User: The target is a lectin from Phanerochaetaceae, possibly a single domain of it, and the binder is a nanobody.

Target: MTYTISVRVQSDTRVQLVESSVWHYANGGTWNFSAAPDSFVLTMAGSGTSGMLRFQLPSGELFAIAVGIHNYAPWSGVAVDIGPSDTLQVVHKEFYAGGPRSSPTLKDSVGNSKSGLSAGVLYNDTESNDKSYKAVIAIVI

Starting design: QVQLVESGGALVQPGGSLRLSCAASGFTFSNKNSRWYRQAPGKEREWVAGMTPIFGKPSYEDSVKGRFTISRDDARNTVYLQMNSLKPEDTAVYYCNVKYGRHYWGQGTQVTVSS

Modelled complex:
């Protein structure tokens, strides 16, 4: 039971990927970076798996996005106003086990930082199917 | 010659309402990212509300959700911030911002919420 989430970056500014992570209980996951920085593909061996990407703006501002499968459905998250010490080892687990980002579970997500960065993950249902999902990471400053 | 002009700032009592306006010239607001910021005395300027077309719905900073509404009138080329249930902590200079190649800012309009 393999799931894929393909994310395409749509940004009005340059962004640099600075960290990636995968979270799973029993099934593995892997990011494919062959089309970076324009797109990224997360492959998951089952539900209950997610991945995160942490980006840096030219200003030095950091943010992160999450995509994953929960109860056999795609979800996303956005973390803004994070600092250099908020690595994905810290932030990724905050989406689980009652953490501060674990509720509500959202398909599409938007985060707005104090500086005015808007970042979102938007799934495209017309290009997605049961196990292969397409989404856009929209980054607007 | 892009220009943004804010208006509508005033002194109001707690619980009162104001509508701020940001009129634009030299470009159109439609399909642009427009935002309101505020700067309280002694603090950095911080984002309050925004309309970003790709996200579909307006977004708000947590402390103003349910009280403030951002909107746009394309015929008047004006962005609004409707501010209800005002509190003393809403006291600030409010700035309109748009990105059109670069960021443009208005001069700001003072909102004071005091008994």
């Amino acid at each position: 039971m393999t799931y894929t989430i393909s994310v395409r970056v749509q940004s009005d500014t340059r962004v640099q990927l600075v960290e990636s992570s995968v979270w799973h209980y029993a099934n593995g996951g892997t990011w494919n970076f062959s089309a970076a920085p324009d797109s990224f593909v997360l492959t998951m061996a089952g539900s209950g798996t997610s991945g995160m990407l942490r980006f840096q703006l030219p200003s030095g501002e950091l943010f992160a996005i999450a995509v994953g499968i929960h109860n056999y459905a795609p979800w996303s998250g956005v973390a803004v106003d994070i600092g250099p010490s908020d690595t994905l080892q810290v932030v990724h687990k905050e989406f689980y086990a009652g953490g501060p980002r674990s509720s509500p579970t959202l398909k599409d997500s938007v985060g707005n930082s104090k500086s005015g960065l808007s970042a979102g993950v938007l799934y495209n249902d017309t290009e997605s199917n049961d196990k292969s999902y397409k989404a856009v990471i929209a980054i607007v400053i | 010659q892009v220009q943004l002009v804010e208006s509508g700032g005033a002194l109001v009592q707690p619980g009162g309402s104001l509508r701020l306006s940001c009129a634009a010239s030299g470009f159109t607001f439609s399909n642009k990212n427009s935002r309101w910021y505020r700067q309280a005395p002694g603090k950095e300027r911080e984002w309050v509300a925004g309309m970003t077309p790709i996200f579909g719905k307006p977004s708000y900073e947590d402390s103003v959700k349910g009280r403030f509404t951002i909107s746009r009138d394309d015929a008047r080329n004006t962005v609004y911030l409707q501010m209800n249930s005002l509190k003393p902590e809403d006291t600030a200079v409010y700035y309109c911002n748009v990105k059109y190649g670069r960021h443009y800012w208005g001069q700001g309009t003072q909102v004071t919420v005091s008994s």

How does the starting design sit?

Reply: It lies against the target's strands and the loop at Lys114 and Ser115, with each chain numbered sequentially, not by an antibody scheme. In the binder's CDR2, Phe55 covers a largely nonpolar patch around target Val110 and Gly120. Binder Arg35 and Tyr37 hydrogen-bond to the target's backbone, and binder Lys99 pairs with target Asp12. All structures and binding effects here are predictions, not experimental findings.

User: What happens with binder Asn33 to Asp and Thr52 to Ile?

Reply: The variant ranks higher and becomes the parent, the design that further edits build on. Asp33 only grazes target Val140, where Asn33 rested, while Ile52 keeps threonine's contact with that valine and binder Phe55 now reaches it too. Isoleucine plausibly suits this nonpolar neighbour better, but either edit could be responsible.

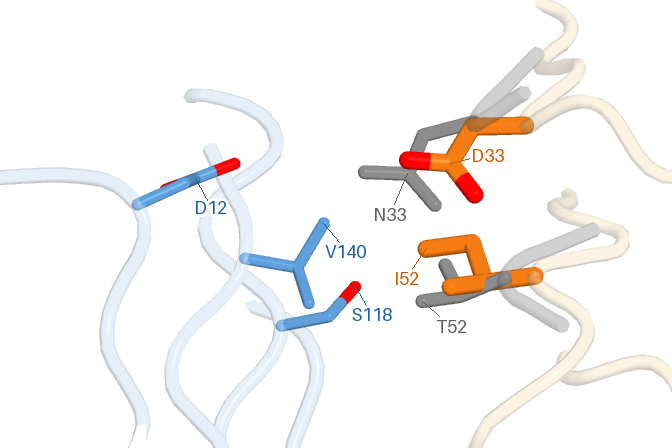
Thr52 to Ile and Asn33 to Asp, with old side chains gray, new ones orange, and target Asp12, Ser118 and Val140 blue. Each close-up shows one of several predicted models, with close polar atoms joined by dashes; the text counts only contacts that most of the models share.

User: And Arg35 to Ile with Phe55 to Tyr?

Reply: This ranks far lower, so the parent stays. No reliable pose emerges. Isoleucine cannot replace arginine's hydrogen bond to the backbone of target Gly116, and tyrosine brings a hydroxyl to a nonpolar patch, so both are suspects.

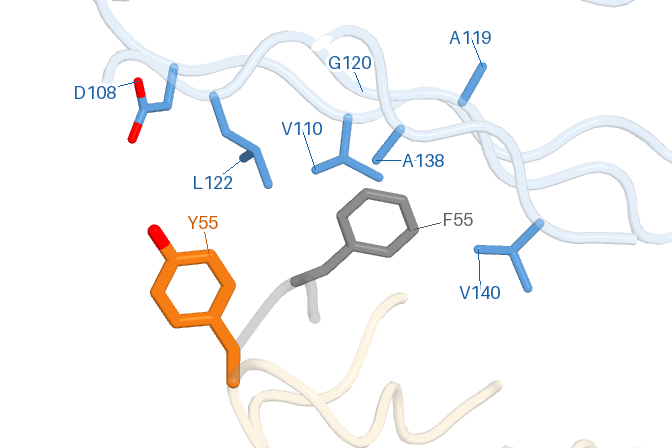
Phe55 to Tyr, laid onto the parent's pose near target Val110, Gly120 and Leu122.

User: What about Lys99 to Arg?

Reply: It ranks higher and is carried forward. Arg99, in CDR3, keeps the salt bridge to target Asp12, adds a hydrogen bond to that residue's backbone and leans on target Ile141. Binder Arg35 also regains a bond to the backbone of target Val140. Arginine's broader charged tip probably bridges more of this site than lysine's does.

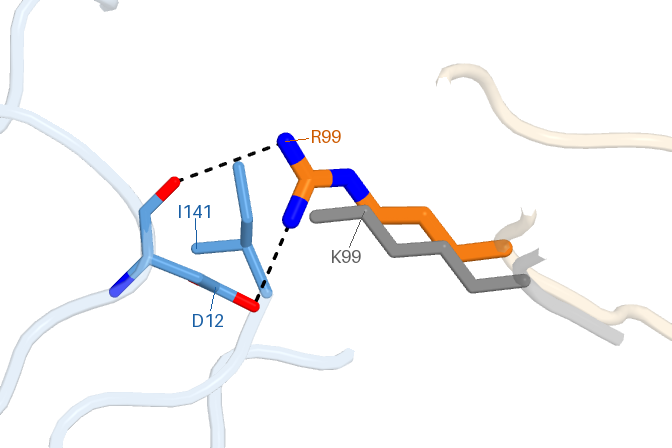
Lys99 to Arg beside target Asp12 and Ile141.

User: How do Phe55 to Trp and Ser59 to Asn fare?

Reply: The variant ranks about level with the parent and is not kept. Trp55 covers much the same patch, gaining a hydrogen bond to target Ser118 but leaving Val140. Asn59 gives up serine's hydrogen bond to target Asn112. Gains and losses may cancel.

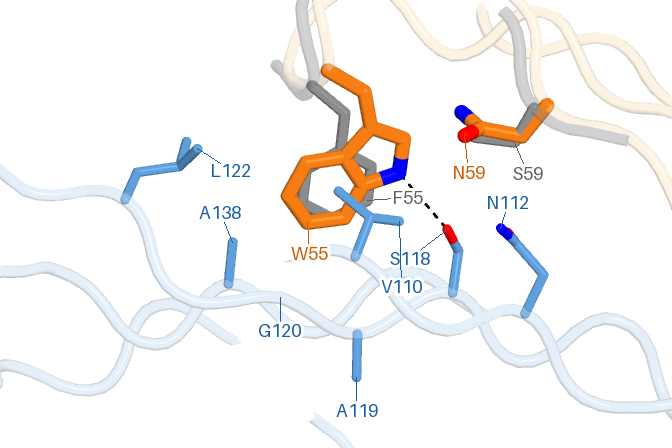
Phe55 to Trp and Ser59 to Asn near target Val110, Asn112 and Ser118.

User: Arg35 to Thr together with Arg99 to Val?

Reply: That pair ranks far lower and has no dependable placement. The arginines bonded to the target's backbone, and Arg99 paired with target Asp12. Short, uncharged replacements probably cannot reach those partners.

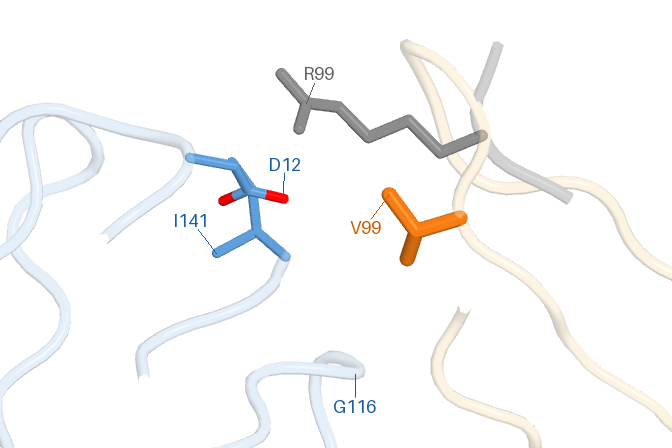
Arg99 to Val with target Asp12, Gly116 and Ile141.

User: What does Ser59 to Arg do?

Reply: It ranks far lower. Serine's hydrogen bond to target Asn112 gives way to contact with Val110, and binder Arg35 and Tyr37 lose bonds to the target's backbone. The long side chain seems to disturb the fit well beyond its own position.

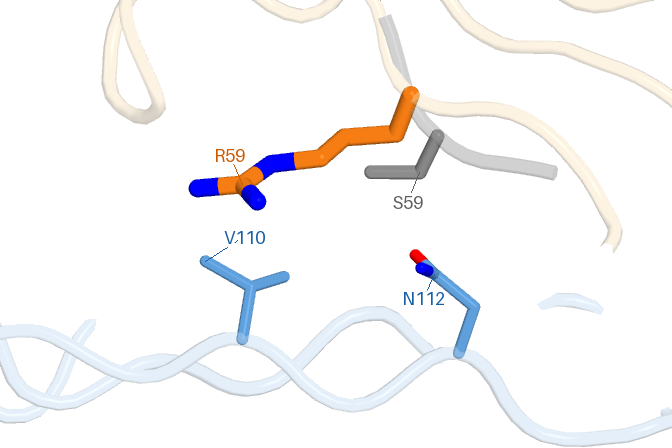
Ser59 to Arg beside target Val110 and Asn112.

User: And Pro53 to Ile with Arg99 to Asn?

Reply: This variant ranks higher, and both edits enter the parent. Neither residue at 53 holds a lasting contact with the target. Asn99 stays against target Ile141 but drops the links to Asp12, while binder Asp33 no longer sits near that like charge. Binder Arg35 trades a hydrogen bond to target Ile141 for one to Ser118, and binder Tyr37 switches from target Ser115 to Ser113. Less repulsion and a slight resettling may outweigh the lost salt bridge, though neither edit can take sole credit.

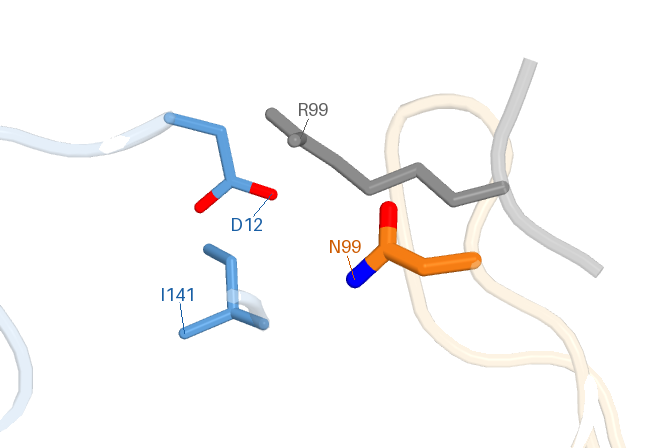
Arg99 to Asn beside target Asp12 and Ile141.

User: What about Arg35 to Leu and Ile52 to Ser?

Reply: They rank far lower, leaving the pose uncertain. Leucine cannot supply arginine's hydrogen bonds to target Gly116, Ser118 and Val140, and serine offers little of the nonpolar surface that Ile52 set against the latter two. Either loss could matter.

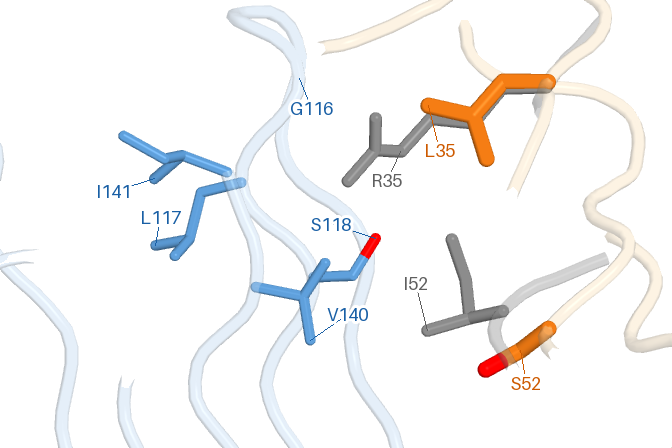
Arg35 to Leu and Ile52 to Ser, laid onto the parent's pose near target Gly116, Ser118 and Val140.

User: Ile52 to Leu with Asn99 to Lys?

Reply: The result ranks far lower. Leu52 keeps target Val140 but loses Ser118, and Lys99 exchanges contact with target Ile141 for the Asp12 salt bridge. Binder Arg35 loses its bonds to target Ser118 and Val140. Restoring the charge pair apparently does not make up for a looser fit there.

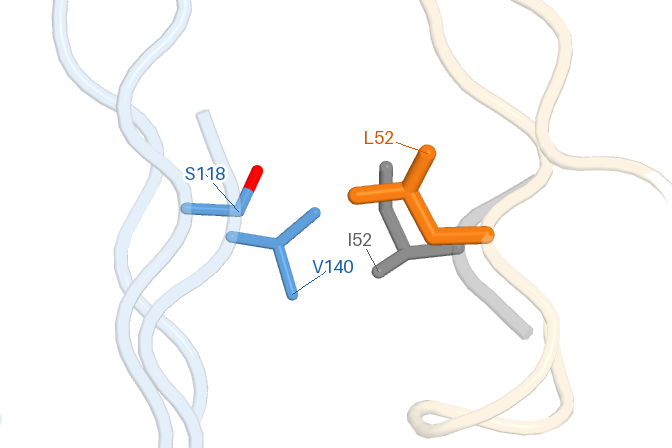
Ile52 to Leu beside target Ser118 and Val140.

User: How about Phe55 to Asn and Ser59 to Leu?

Reply: This ranks far lower, with no trustworthy pose. Small, polar asparagine is probably a poor substitute for the ring over target Val110 and Ser118 to Gly120. Leucine also adds bulk where Ser59 only brushed target Val110 and Asn112.

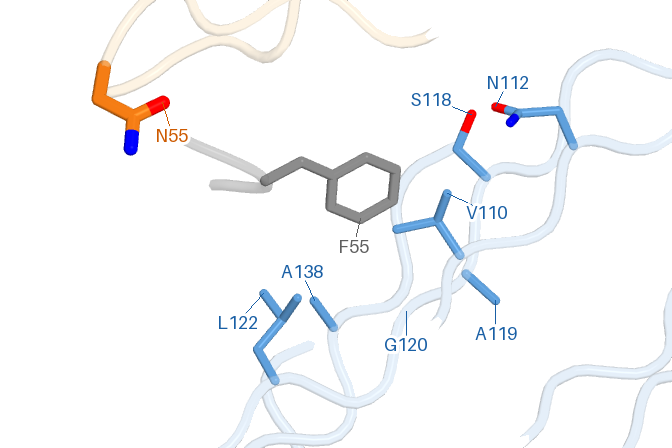
Phe55 to Asn, laid onto the parent's pose near target Val110, Ala119 and Gly120.

User: What comes of Asn99 to Leu and His103 to Asp?

Reply: Together they rank far lower, and the binder cannot be placed reliably. Asn99 lay against target Ile141 and His103 against target Gly116. Ile141 ends the target chain shown, so its carboxylate might repel a new aspartate, but that is conjecture.

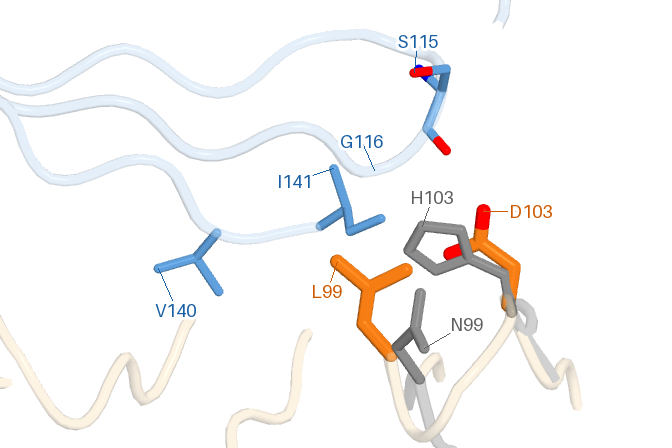
His103 to Asp and Asn99 to Leu, laid onto the parent's pose near target Gly116 and Ile141.

User: And Phe29 to Val?

Reply: It ranks far lower. Neither side chain steadily touches the target, so direct contacts do not explain it. Phenylalanine here commonly supports CDR1 from within, and shifted contacts at binder Arg35 and Tyr37 would fit an indirect effect.

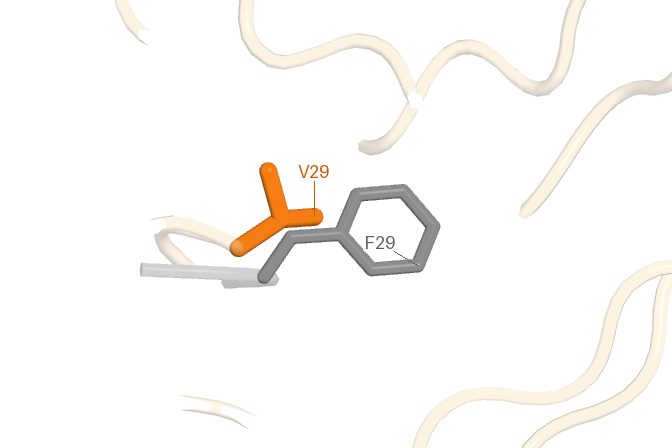
Phe29 to Val, with no target residue close enough to draw.

User: What about Phe55 to Leu?

Reply: Leucine ranks far lower. It retains target Val110 but loses Ser118, Ala119 and Gly120. Those small residues leave the strand's backbone accessible, and a flat ring probably covers it in a way that a branched side chain cannot.

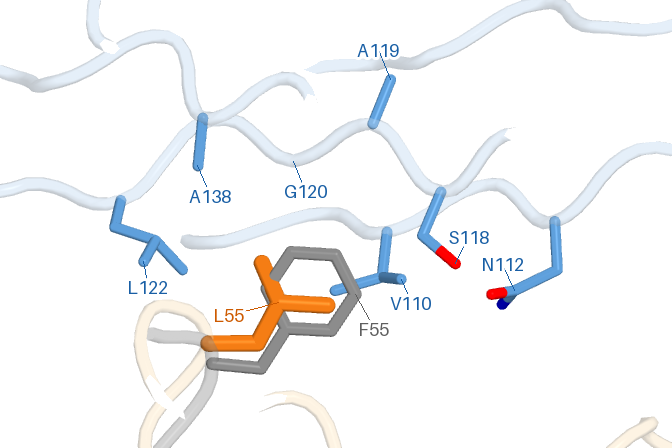
Phe55 to Leu near target Val110, Ser118, Ala119 and Gly120.

User: Phe55 to Thr with His103 to Gln?

Reply: The variant ranks far lower and finds no convincing pose. Threonine is likely too small for the ring's patch. Whether glutamine can replace histidine against target Gly116 remains open.

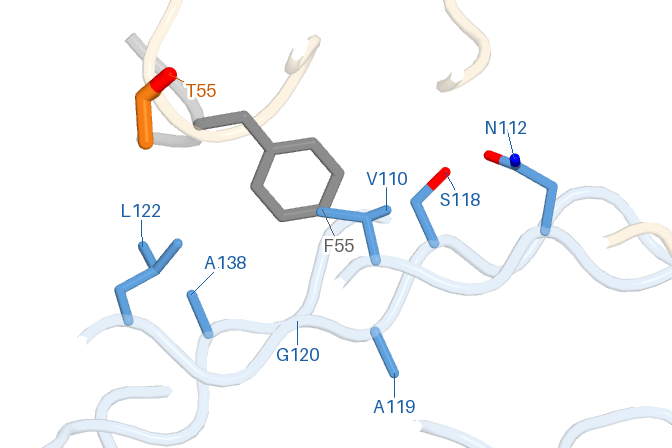
Phe55 to Thr, laid onto the parent's pose near target Val110, Ser118 and Gly120.

User: And Phe55 to Trp with His103 to Leu?

Reply: This combination ranks far lower. Trp55 extends the ring's reach to target Leu122 and Ala138, and Leu103 keeps contact with target Gly116. However, binder Tyr37 loses its bond to target Gly116, binder Ile52 leaves target Ser118, and binder Asp33 again approaches target Asp12. These costs may exceed the benefit of wider coverage.

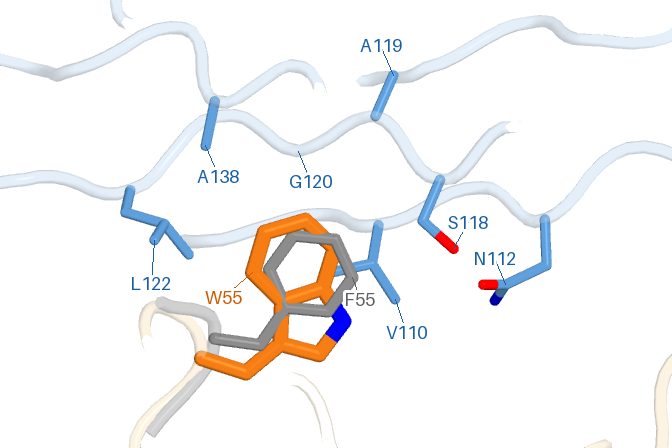
Phe55 to Trp near target Val110, Leu122 and Ala138.

User: How do Arg35 to Thr and Asn99 to Leu fare?

Reply: They rank far lower, without a settled pose. Threonine probably cannot span target Gly116, Ser118 and Val140 as arginine did. The effect of leucine beside target Ile141 cannot be separated from that.

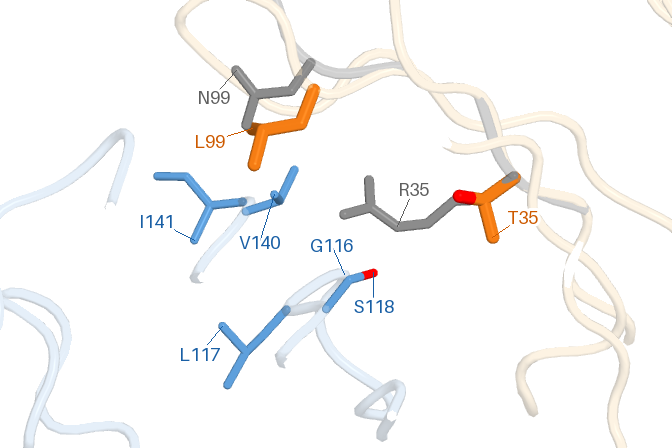
Arg35 to Thr and Asn99 to Leu, laid onto the parent's pose near target Gly116, Val140 and Ile141.

User: What does Ser59 to Arg do in the current parent?

Reply: Here too it ranks far lower. Arginine presses on target Val110 and Asn112, which serine only skimmed, and the pose shifts. Binder Arg35 loses its bond to target Ser118, and binder Tyr37 its bond to target Ser113, suggesting that the extra bulk displaces them.

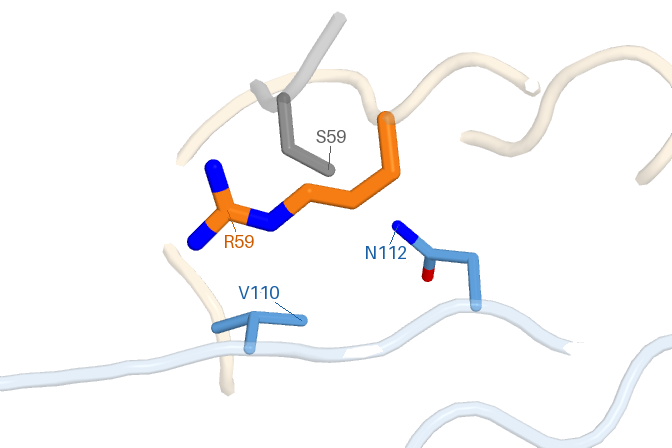
Ser59 to Arg with target Val110 and Asn112.

User: And Phe55 to Trp by itself?

Reply: It ranks lower, so Phe55 stays. Tryptophan keeps the ring's contacts and adds target Leu122 and Ala138, so the contacts do not explain the drop. The steeper fall when His103 to Leu accompanies it suggests that the leucine carries its own cost.

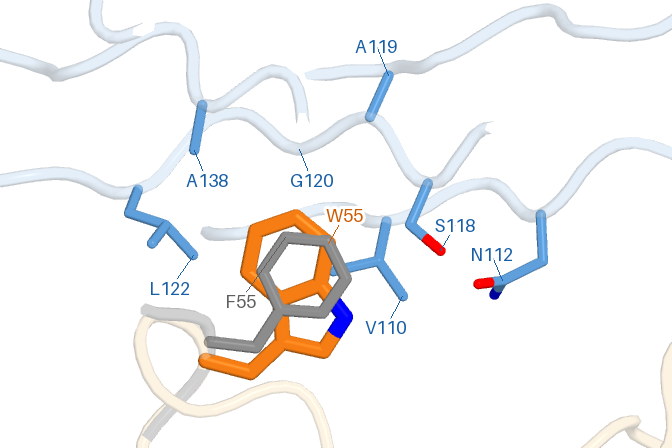
Phe55 to Trp near target Gly120, Leu122 and Ala138.

User: Which design is best overall?

Reply: The current parent, which differs from the start by Asn33 to Asp, Thr52 to Ile, Pro53 to Ile and Lys99 to Asn. It ranks far higher than the starting design, and its interface is predicted with confidence.

Final design: QVQLVESGGALVQPGGSLRLSCAASGFTFSNKDSRWYRQAPGKEREWVAGMIIIFGKPSYEDSVKGRFTISRDDARNTVYLQMNSLKPEDTAVYYCNVNYGRHYWGQGTQVTVSS

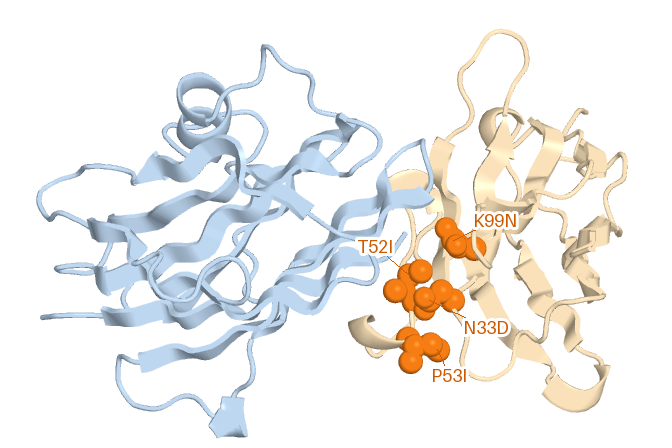
The whole final complex, with the target pale blue, the binder pale orange and side chains that differ from the start as orange spheres.

User: What does this target want from a binder?

Reply: The predictions favor a flat ring and hydrogen-bond donors set against exposed backbone. At binder position 55 that means phenylalanine over target Val110 and Ser118 to Gly120, with tryptophan ranking lower and leucine far lower. At 35 they favor arginine, bonding to target Gly116, Ser118 and Val140. Every variant without it ranks far lower, although each carries another edit.

Around these, the favored binder has Ile52 on target Ser118 and Val140, Ile54 on target Gln10 and Ala138, Asn99 on target Ile141 and His103 on target Gly116. Its framework residues Tyr37, Glu44 and Trp47 hold the target's stretch from Asn112 to Gly116, including a salt bridge to Lys114. A salt bridge to target Asp12 appears optional.

The predictions argue against arginine at binder position 59, against shrinking binder Phe29 to valine, and against gaining contact in one place at the expense of the hydrogen bonds made by binder Arg35 and Tyr37.